The target was a DUF7674 domain-containing protein from Vibrionales.

Target sequence: MFFEEKMKISPSEVLPAFVDIYPDYREHFIKEADYWIDEKGAISVHSLFSIFSSLVVERFLLGEYEKSEELFGFIDLAIKVGDKEVSNAACTCFVENLVNIASTKTDFELSHFWSLLGPLATEFADNYMAENF

Starting antibody Fv, with heavy and light chains each numbered sequentially: VH: DVQLQESGPSLVKPSQTLSLTCSVTGDSVSRRQWSWIRKFPGNRLEYMGYVNGGGNTVYNPSLKSRISITRDTSKNQYYLDLNSVTTEDTATYYCANGSLAYWGQGTLVTVSA VL: DIVLTQSPATLSVTPGNSVSLSCRASQSIALYLHWYQQKSHESPRLLIKFARLLMSGIPSRFSGSGSGTDFTLSINSVETEDFGMYFCQQARTPIFTFGGGTKLEIK

Co-folded model of the target and the binder:
Amino acid sequence: MFFEEKMKISPSEVLPAFVDIYPDYREHFIKEADYWIDEKGAISVHSLFSIFSSLVVERFLLGEYEKSEELFGFIDLAIKVGDKEVSNAACTCFVENLVNIASTKTDFELSHFWSLLGPLATEFADNYMAENF
Amino acid sequence: DVQLQESGPSLVKPSQTLSLTCSVTGDSVSRRQWSWIRKFPGNRLEYMGYVNGGGNTVYNPSLKSRISITRDTSKNQYYLDLNSVTTEDTATYYCANGSLAYWGQGTLVTVSA
Amino acid sequence: DIVLTQSPATLSVTPGNSVSLSCRASQSIALYLHWYQQKSHESPRLLIKFARLLMSGIPSRFSGSGSGTDFTLSINSVETEDFGMYFCQQARTPIFTFGGGTKLEIK
């Protein structure tokens, strides 16, 4: 196992990466800053990934899937090379949240976009479902 | 509550275009994704395709050259056109939402000379 | 395309007995399988999501099991209202495919 050459994604890199995929959300995060950054500049990556999942669910309910490959590439990258907090939040506040919404919300369907999920997120989702479903 | 109702002819001649309407109540056609499905004699179900909230479409490749799904947001309806039908297109046609949670009652269309 | 094969095609049962319906996928779909019921002259009704999750309002005598390629819908103590068609549907890829159905009928 080789750790010396691995990069880490820090909490400060998460929001810029998401906004690069969906530039129209930049203003949303400015207006809602109180939900993801405190007065001292500490970033809550769990809040960020929770907001990402909510925004993406809204798009998917409209049937707007065109950025899914880019989005899921970012999620897999966050899992693979994020620090512990970033990797956890990508799994628990984004991937798990989409699976839970699909399990409970009658009109939310994964199959239209879920085949574009990266391998790390797929493994997490499959294991989560096997243990909890 | 979302409700869907199919309407259109029950009999279509071979080589003609099968045209069906789905009337939607309880939600806006422009705010969701909407599907067409058919059930053949012998109970085989086939997903035909969808139109999304922005008007973009995805079709089953087996039908791609013959199928068109369109919508009219002012009437809150969406439509199926299936070109160049044969007797093998005889089926019960259903409209449904994108997740297949809400289905219309279905309409039988017979293709016969 | 993912092909789903349901067996048996027809299943005759006396009310009160239990049954199992099989669905087999041509490749692994993990837990991405849904089950539907369709009674005569009705539209399909979603019973089970993700192979195992019973939808709200569906009687607890229904259950689902399996993963990967082999899936089972079980009905404990069949009631007269349960007769009809049962379909499995793969939920892994965007062009949905369905099994050929199992007709559950009174013996």

All structures and binding effects described here were predicted by computation rather than measured.

## Heavy S99N

Modelling of heavy S99N indicated greatly impaired binding, and the starting design remained the reference. In CDR-H3, Ser99 had hydrogen-bonded to the backbone of target Thr106 and rested against Asp107. The variant could not be placed reliably, so a poor fit of the larger amide against this loop was only an inference.

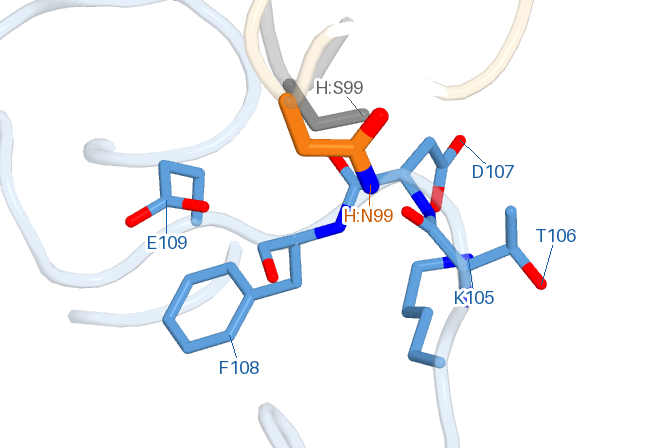
Heavy S99N laid onto the earlier pose near target Thr106 and Asp107, with the old side chain gray, the new one orange and target residues blue. Dashes in these pictures mark polar contacts in a single prediction; the text follows the consensus of the predictions, so the two can differ.

## Heavy R31K and light F96S

Given heavy R31K and light F96S, predicted binding rose, and this variant became the reference. In CDR-H1, Arg31 had only grazed target Leu61 and Leu62, whereas lysine settled against Leu62. In CDR-L3, Phe96 had lain against target Glu109, Ser111 and His112, whereas serine just brushed Ser111. Hydrogen bonds from heavy Gly98 to target His112 and light His34 to target Glu109 also disappeared. These mostly diminished contacts did not explain the gain, and neither change could be credited separately.

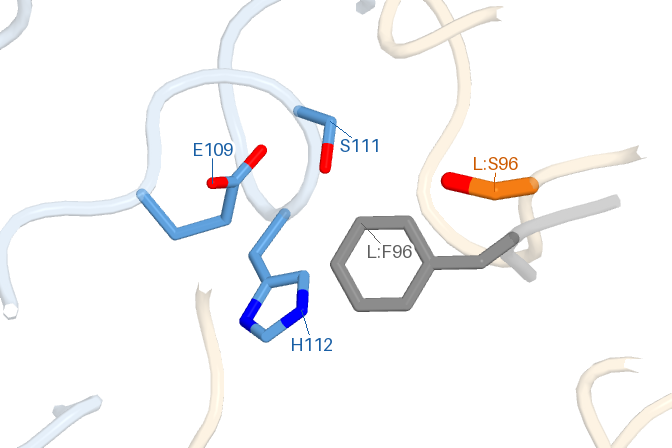
Light F96S beside target Glu109, Ser111 and His112.

## Heavy N52S

Predicted affinity for the heavy N52S variant went up, and this change was also carried forward. In CDR-H2, serine kept asparagine's contact with target Gly63 but gave up its hydrogen bond to that backbone. Meanwhile, heavy Gln33 gained a bond to the backbone of target Phe60. The shorter side chain may have let its neighbours sit more favorably.

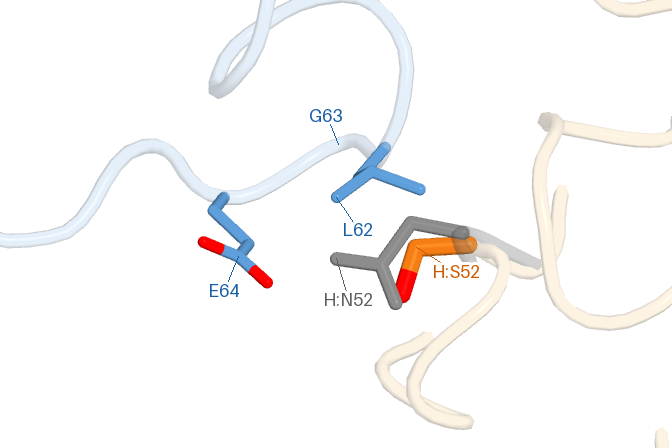
Heavy N52S beside target Leu62, Gly63 and Glu64.

## Heavy R32L

The affinity prediction for heavy R32L showed no real departure from the reference, which was retained. In CDR-H1, Arg32 had formed a salt bridge with target Asp107 but also sat near the positive Lys105. Leucine removed both charge interactions, still touched Asp107, and added side-chain contact and a backbone hydrogen bond with target Leu61. Gains and losses apparently cancelled.

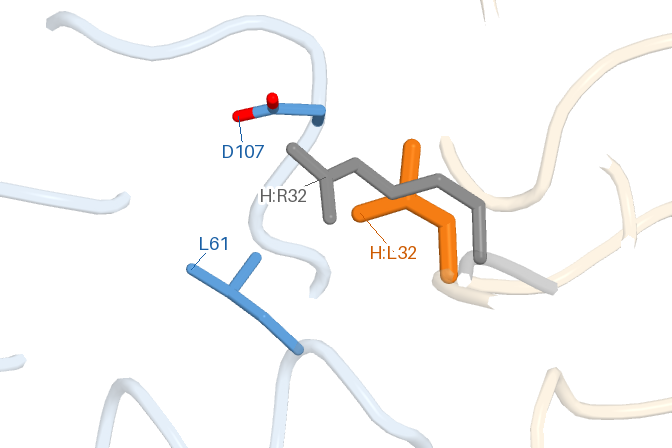
Heavy R32L with target Leu61 and Asp107.

## Heavy Y50N and light R92Y

Taken together, heavy Y50N and light R92Y were expected to bind less tightly than the reference and were dropped. In CDR-H2, Tyr50 had leaned on target His112, which asparagine scarcely reached. In CDR-L3, Arg92 had lain against target Trp114 and hydrogen-bonded to its backbone, while tyrosine only skimmed Ser111 and Ser115. Heavy Gln33 also lost its bond to target His112. Either change could have been responsible.

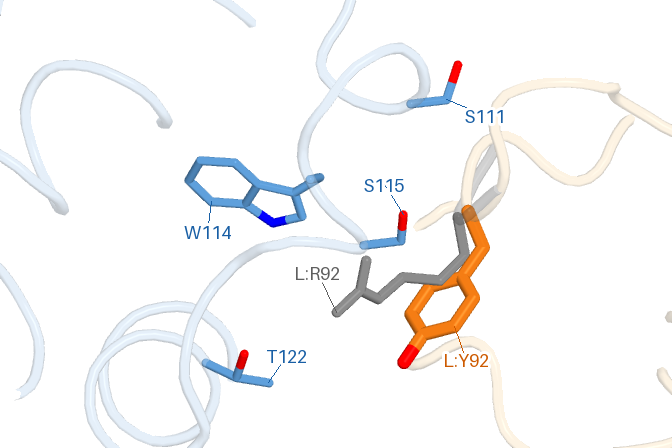
Light R92Y near target Ser111, Trp114 and Ser115.

## Light F50I

For light F50I, the model reported severely impaired binding, so phenylalanine stayed. This CDR-L2 ring had nestled among target Ala102, Ser103, Leu110, Met129 and Phe133, a largely nonpolar patch. No dependable pose emerged with isoleucine. Although also hydrophobic, its smaller, branched side chain probably could not span the surface covered by a flat ring.

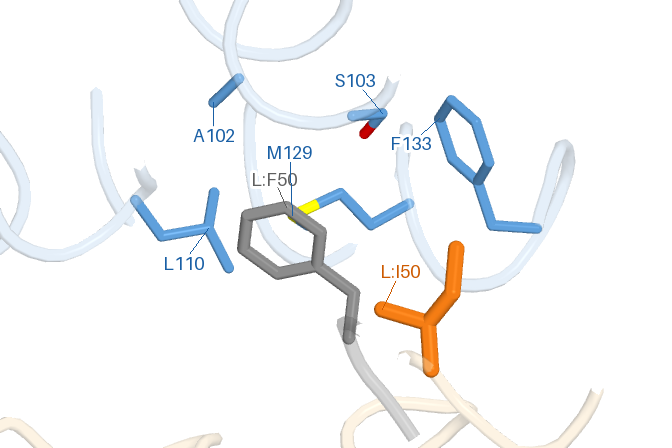
Light F50I among target Ala102, Ser103, Leu110, Met129 and Phe133.

## Heavy Y50N and light L53F

With heavy Y50N and light L53F, computed binding dropped sharply, and neither was kept. Tyr50 had contacted target His112, and Leu53 in CDR-L2 had fitted against target Ser103 and Phe133. The variant's placement was too uncertain to reveal new contacts. Crowding by phenylalanine was plausible, but could not be separated from the loss of the tyrosine.

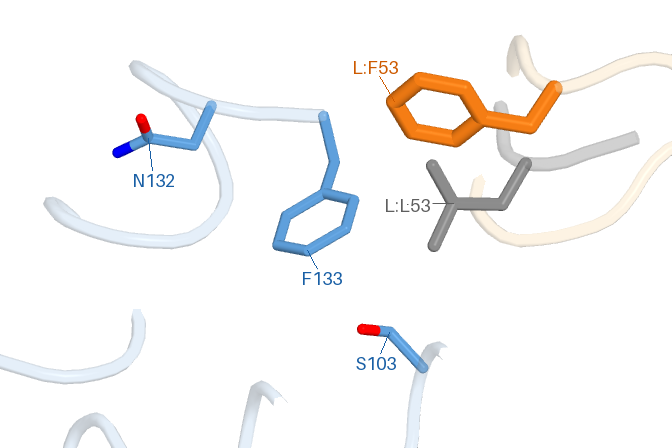
Light L53F near target Ser103 and Phe133.

## Light Y32R

Predicted affinity for the light Y32R variant went far down, and the reference stood. In CDR-L1, Tyr32 had hydrogen-bonded to target Trp114 and Asp126 while lying against Trp114 and Met129. Arginine still touched Trp114 and formed a salt bridge with Asp126, but lost the Trp114 hydrogen bond and the Met129 contact. Complementary charge seemed a poor substitute for a ring tipped with a hydroxyl.

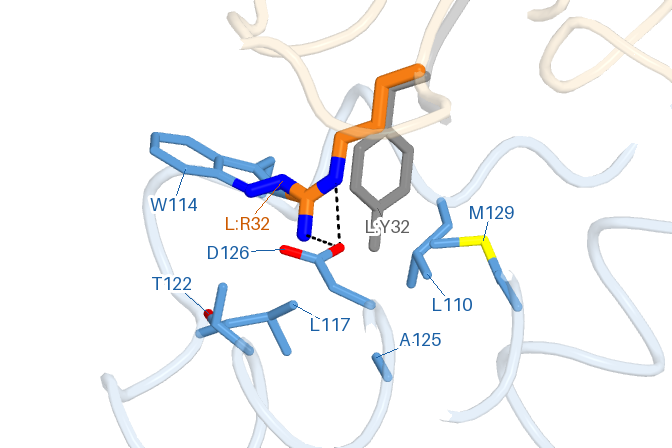
Light Y32R with target Trp114, Asp126 and Met129.

## Light K49R

The computed affinity of light K49R was roughly level with the reference, so lysine was retained. At this framework position, both side chains hydrogen-bonded to the backbone of target Ala102. Arginine added contact with target Thr106, but heavy Tyr102 lost its bond to that residue, and heavy Gln33 its bond to target His112. Either long, basic donor appeared adequate.

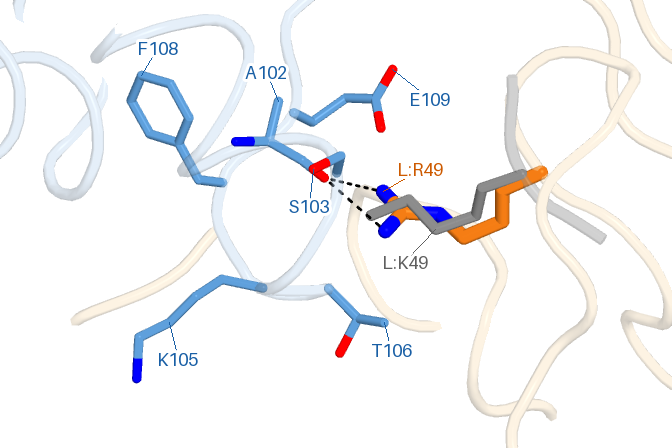
Light K49R near target Ala102 and Thr106.

## Heavy Y50T and light Y32R

As a pair, heavy Y50T and light Y32R were expected to bind much less tightly than the reference and were set aside. Threonine made no lasting target contact where Tyr50 had met His112. Arg32 again paired with target Asp126 while giving up the Met129 contact and the Trp114 hydrogen bond. Since Y32R alone had produced a large predicted loss, threonine's share remained unknown.

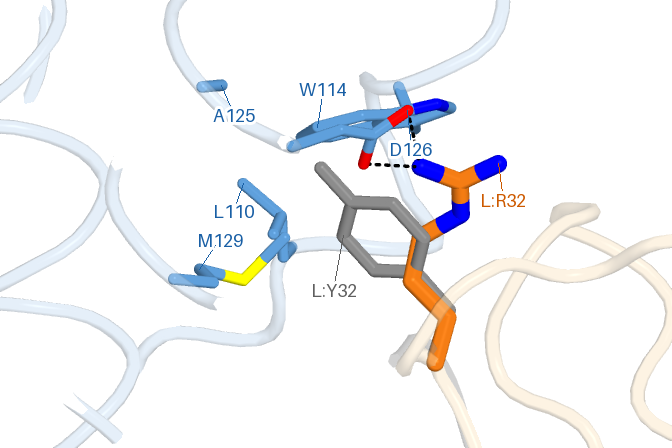
Light Y32R, in the paired variant, beside target Trp114, Asp126 and Met129.

## Heavy G53V

Modelling of heavy G53V pointed to strongly impaired binding, and glycine was kept. In CDR-H2, Gly53 had hardly met target Leu62, whereas valine pressed against it. Elsewhere, heavy Arg32 lost close contact with target Asp107. The branched side chain may have displaced the neighbouring loop or strained a turn suited to glycine, outweighing its new hydrophobic contact.

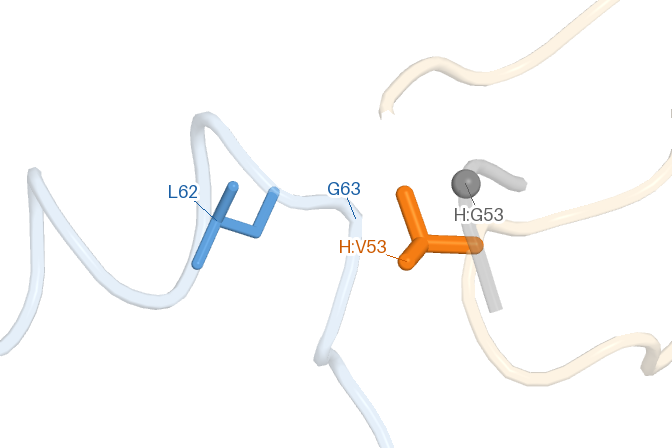
Heavy G53V beside target Leu62 and Gly63.

## Light R52I

Given light R52I, modelled binding fell, and the reference was unchanged. In CDR-L2, both residues lay against target Phe133, but only arginine hydrogen-bonded to the backbone of Ala130. Isoleucine has no side-chain donor, which offered a likely explanation, although several heavy-chain contacts also shifted.

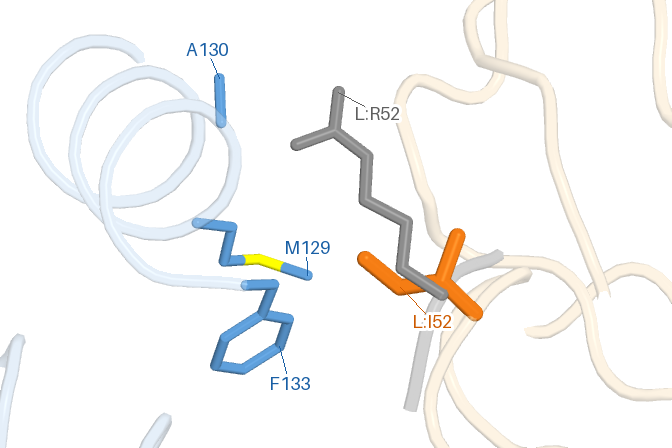
Light R52I near target Ala130 and Phe133.

## Heavy S99K

Predicted affinity for the heavy S99K variant went down steeply, and serine stayed. In the reference, Ser99 bonded to the backbone of target Thr106 and touched Glu109. Lysine might have complemented the nearby acidic residues, yet it yielded no trustworthy pose. Together with S99N, this suggested a site with little room beyond a small hydroxyl side chain.

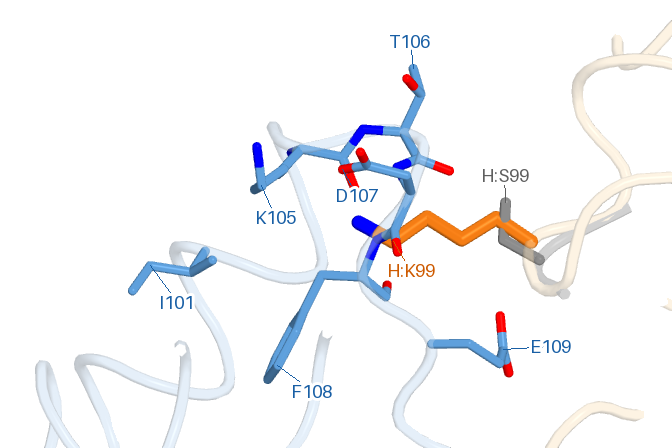
Heavy S99K laid onto the earlier pose near target Thr106, Asp107 and Glu109.

## Heavy G98E

The affinity prediction for heavy G98E was a large decline from the reference, and the change was discarded. In CDR-H3, Gly98 had made only glancing contact with target Glu109 and His112. Glutamate reached both, along with Asp107 and Phe108, and hydrogen-bonded to the Glu109 backbone. However, heavy Ser99 lost contact with target Glu109, and light Arg92 lost its bond to target Trp114. Forcing a carboxylate against an acidic loop probably cost more than the added contacts returned.

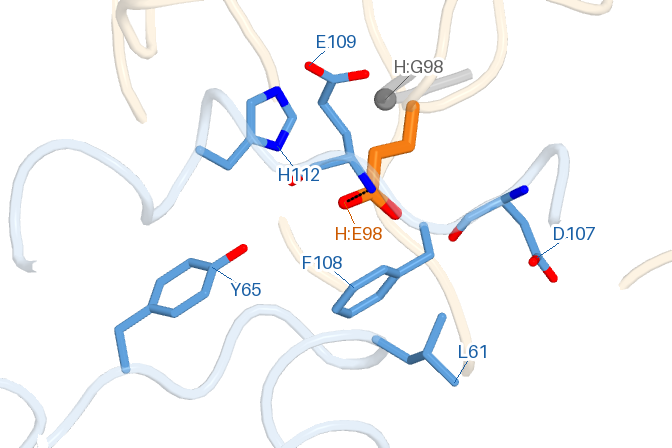
Heavy G98E among target Asp107, Phe108, Glu109 and His112.

## Light Y32D and light L53M

In combination, light Y32D and light L53M were expected to bind far less tightly than the reference and were not adopted. Aspartate lost tyrosine's interactions with target Trp114 and Met129 and placed a negative charge near Asp126, formerly a hydrogen-bond partner. Methionine preserved leucine's contacts with target Ser103 and Phe133. Y32D was therefore the likelier cause, though it was not tested alone.

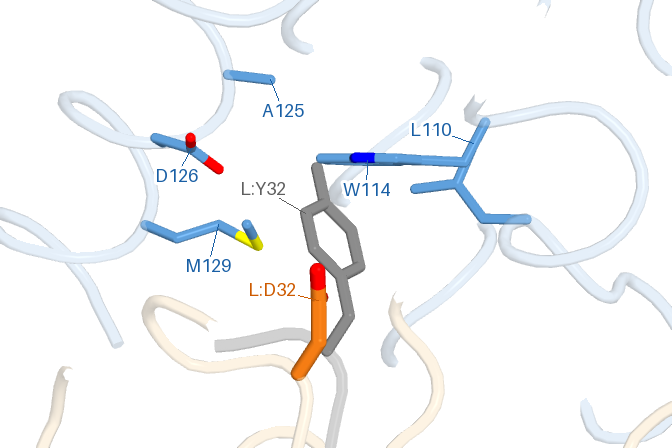
Light Y32D near target Trp114, Asp126 and Met129.

## Light Y32V

For light Y32V, the model indicated markedly impaired binding, and tyrosine was retained. Valine still touched target Trp114, but lost the Met129 contact and the hydrogen bonds to Trp114 and Asp126. A new salt bridge from light Arg92 to target Asp126 did not compensate. Like arginine and aspartate, valine apparently could not reproduce tyrosine's combination of broad surface and polar tip.

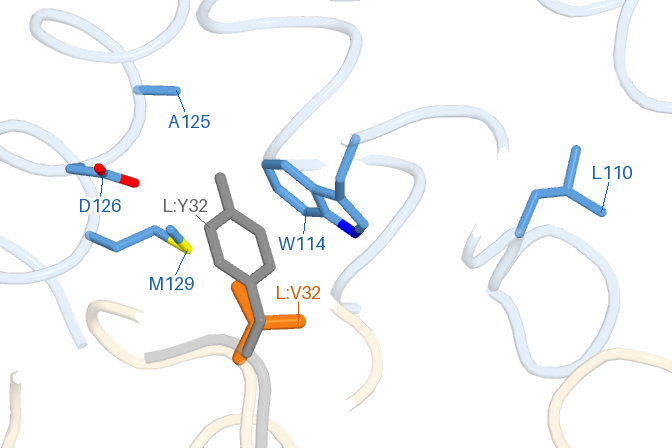
Light Y32V beside target Trp114, Asp126 and Met129.

## What the predictions favored

The best design carried heavy R31K, heavy N52S and light F96S. It was predicted to bind far better than the starting design, with a confidently modelled interface.

Final sequence: VH: DVQLQESGPSLVKPSQTLSLTCSVTGDSVSKRQWSWIRKFPGNRLEYMGYVSGGGNTVYNPSLKSRISITRDTSKNQYYLDLNSVTTEDTATYYCANGSLAYWGQGTLVTVSA VL: DIVLTQSPATLSVTPGNSVSLSCRASQSIALYLHWYQQKSHESPRLLIKFARLLMSGIPSRFSGSGSGTDFTLSINSVETEDFGMYFCQQARTPISTFGGGTKLEIK

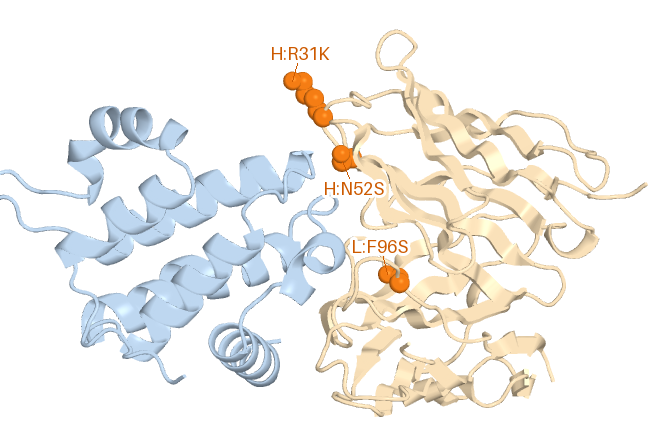
The final complex, with the target pale blue, the binder pale orange and side chains differing from the start as orange spheres.

On the light chain, the predictions favored aromatic side chains on either side of target Met129: Phe50 in the patch bounded by Leu110 and Phe133, and Tyr32 bonding to Trp114 and Asp126. They also favored long donors that reached the target backbone, with lysine or arginine at light 49 for Ala102 and arginine at light 52 for Ala130. Light Leu53, light Arg92 and heavy Tyr50 contacted target Phe133, Trp114 and His112 respectively, but were only changed in pairs, leaving their requirements less certain.

On the heavy chain, Gln33 linked target Phe60, Tyr65 and His112, while position 32 accepted arginine or leucine. The predictions otherwise favored small residues against the target: Ser52 and Gly53 near Leu62 and Gly63, and Gly98 and Ser99 along the loop from Thr106 to Glu109. They argued against enlarging those residues, placing negative charge beside the target's acidic groups, or giving up the rings of light Tyr32 and Phe50, even in exchange for a salt bridge or another hydrophobic side chain.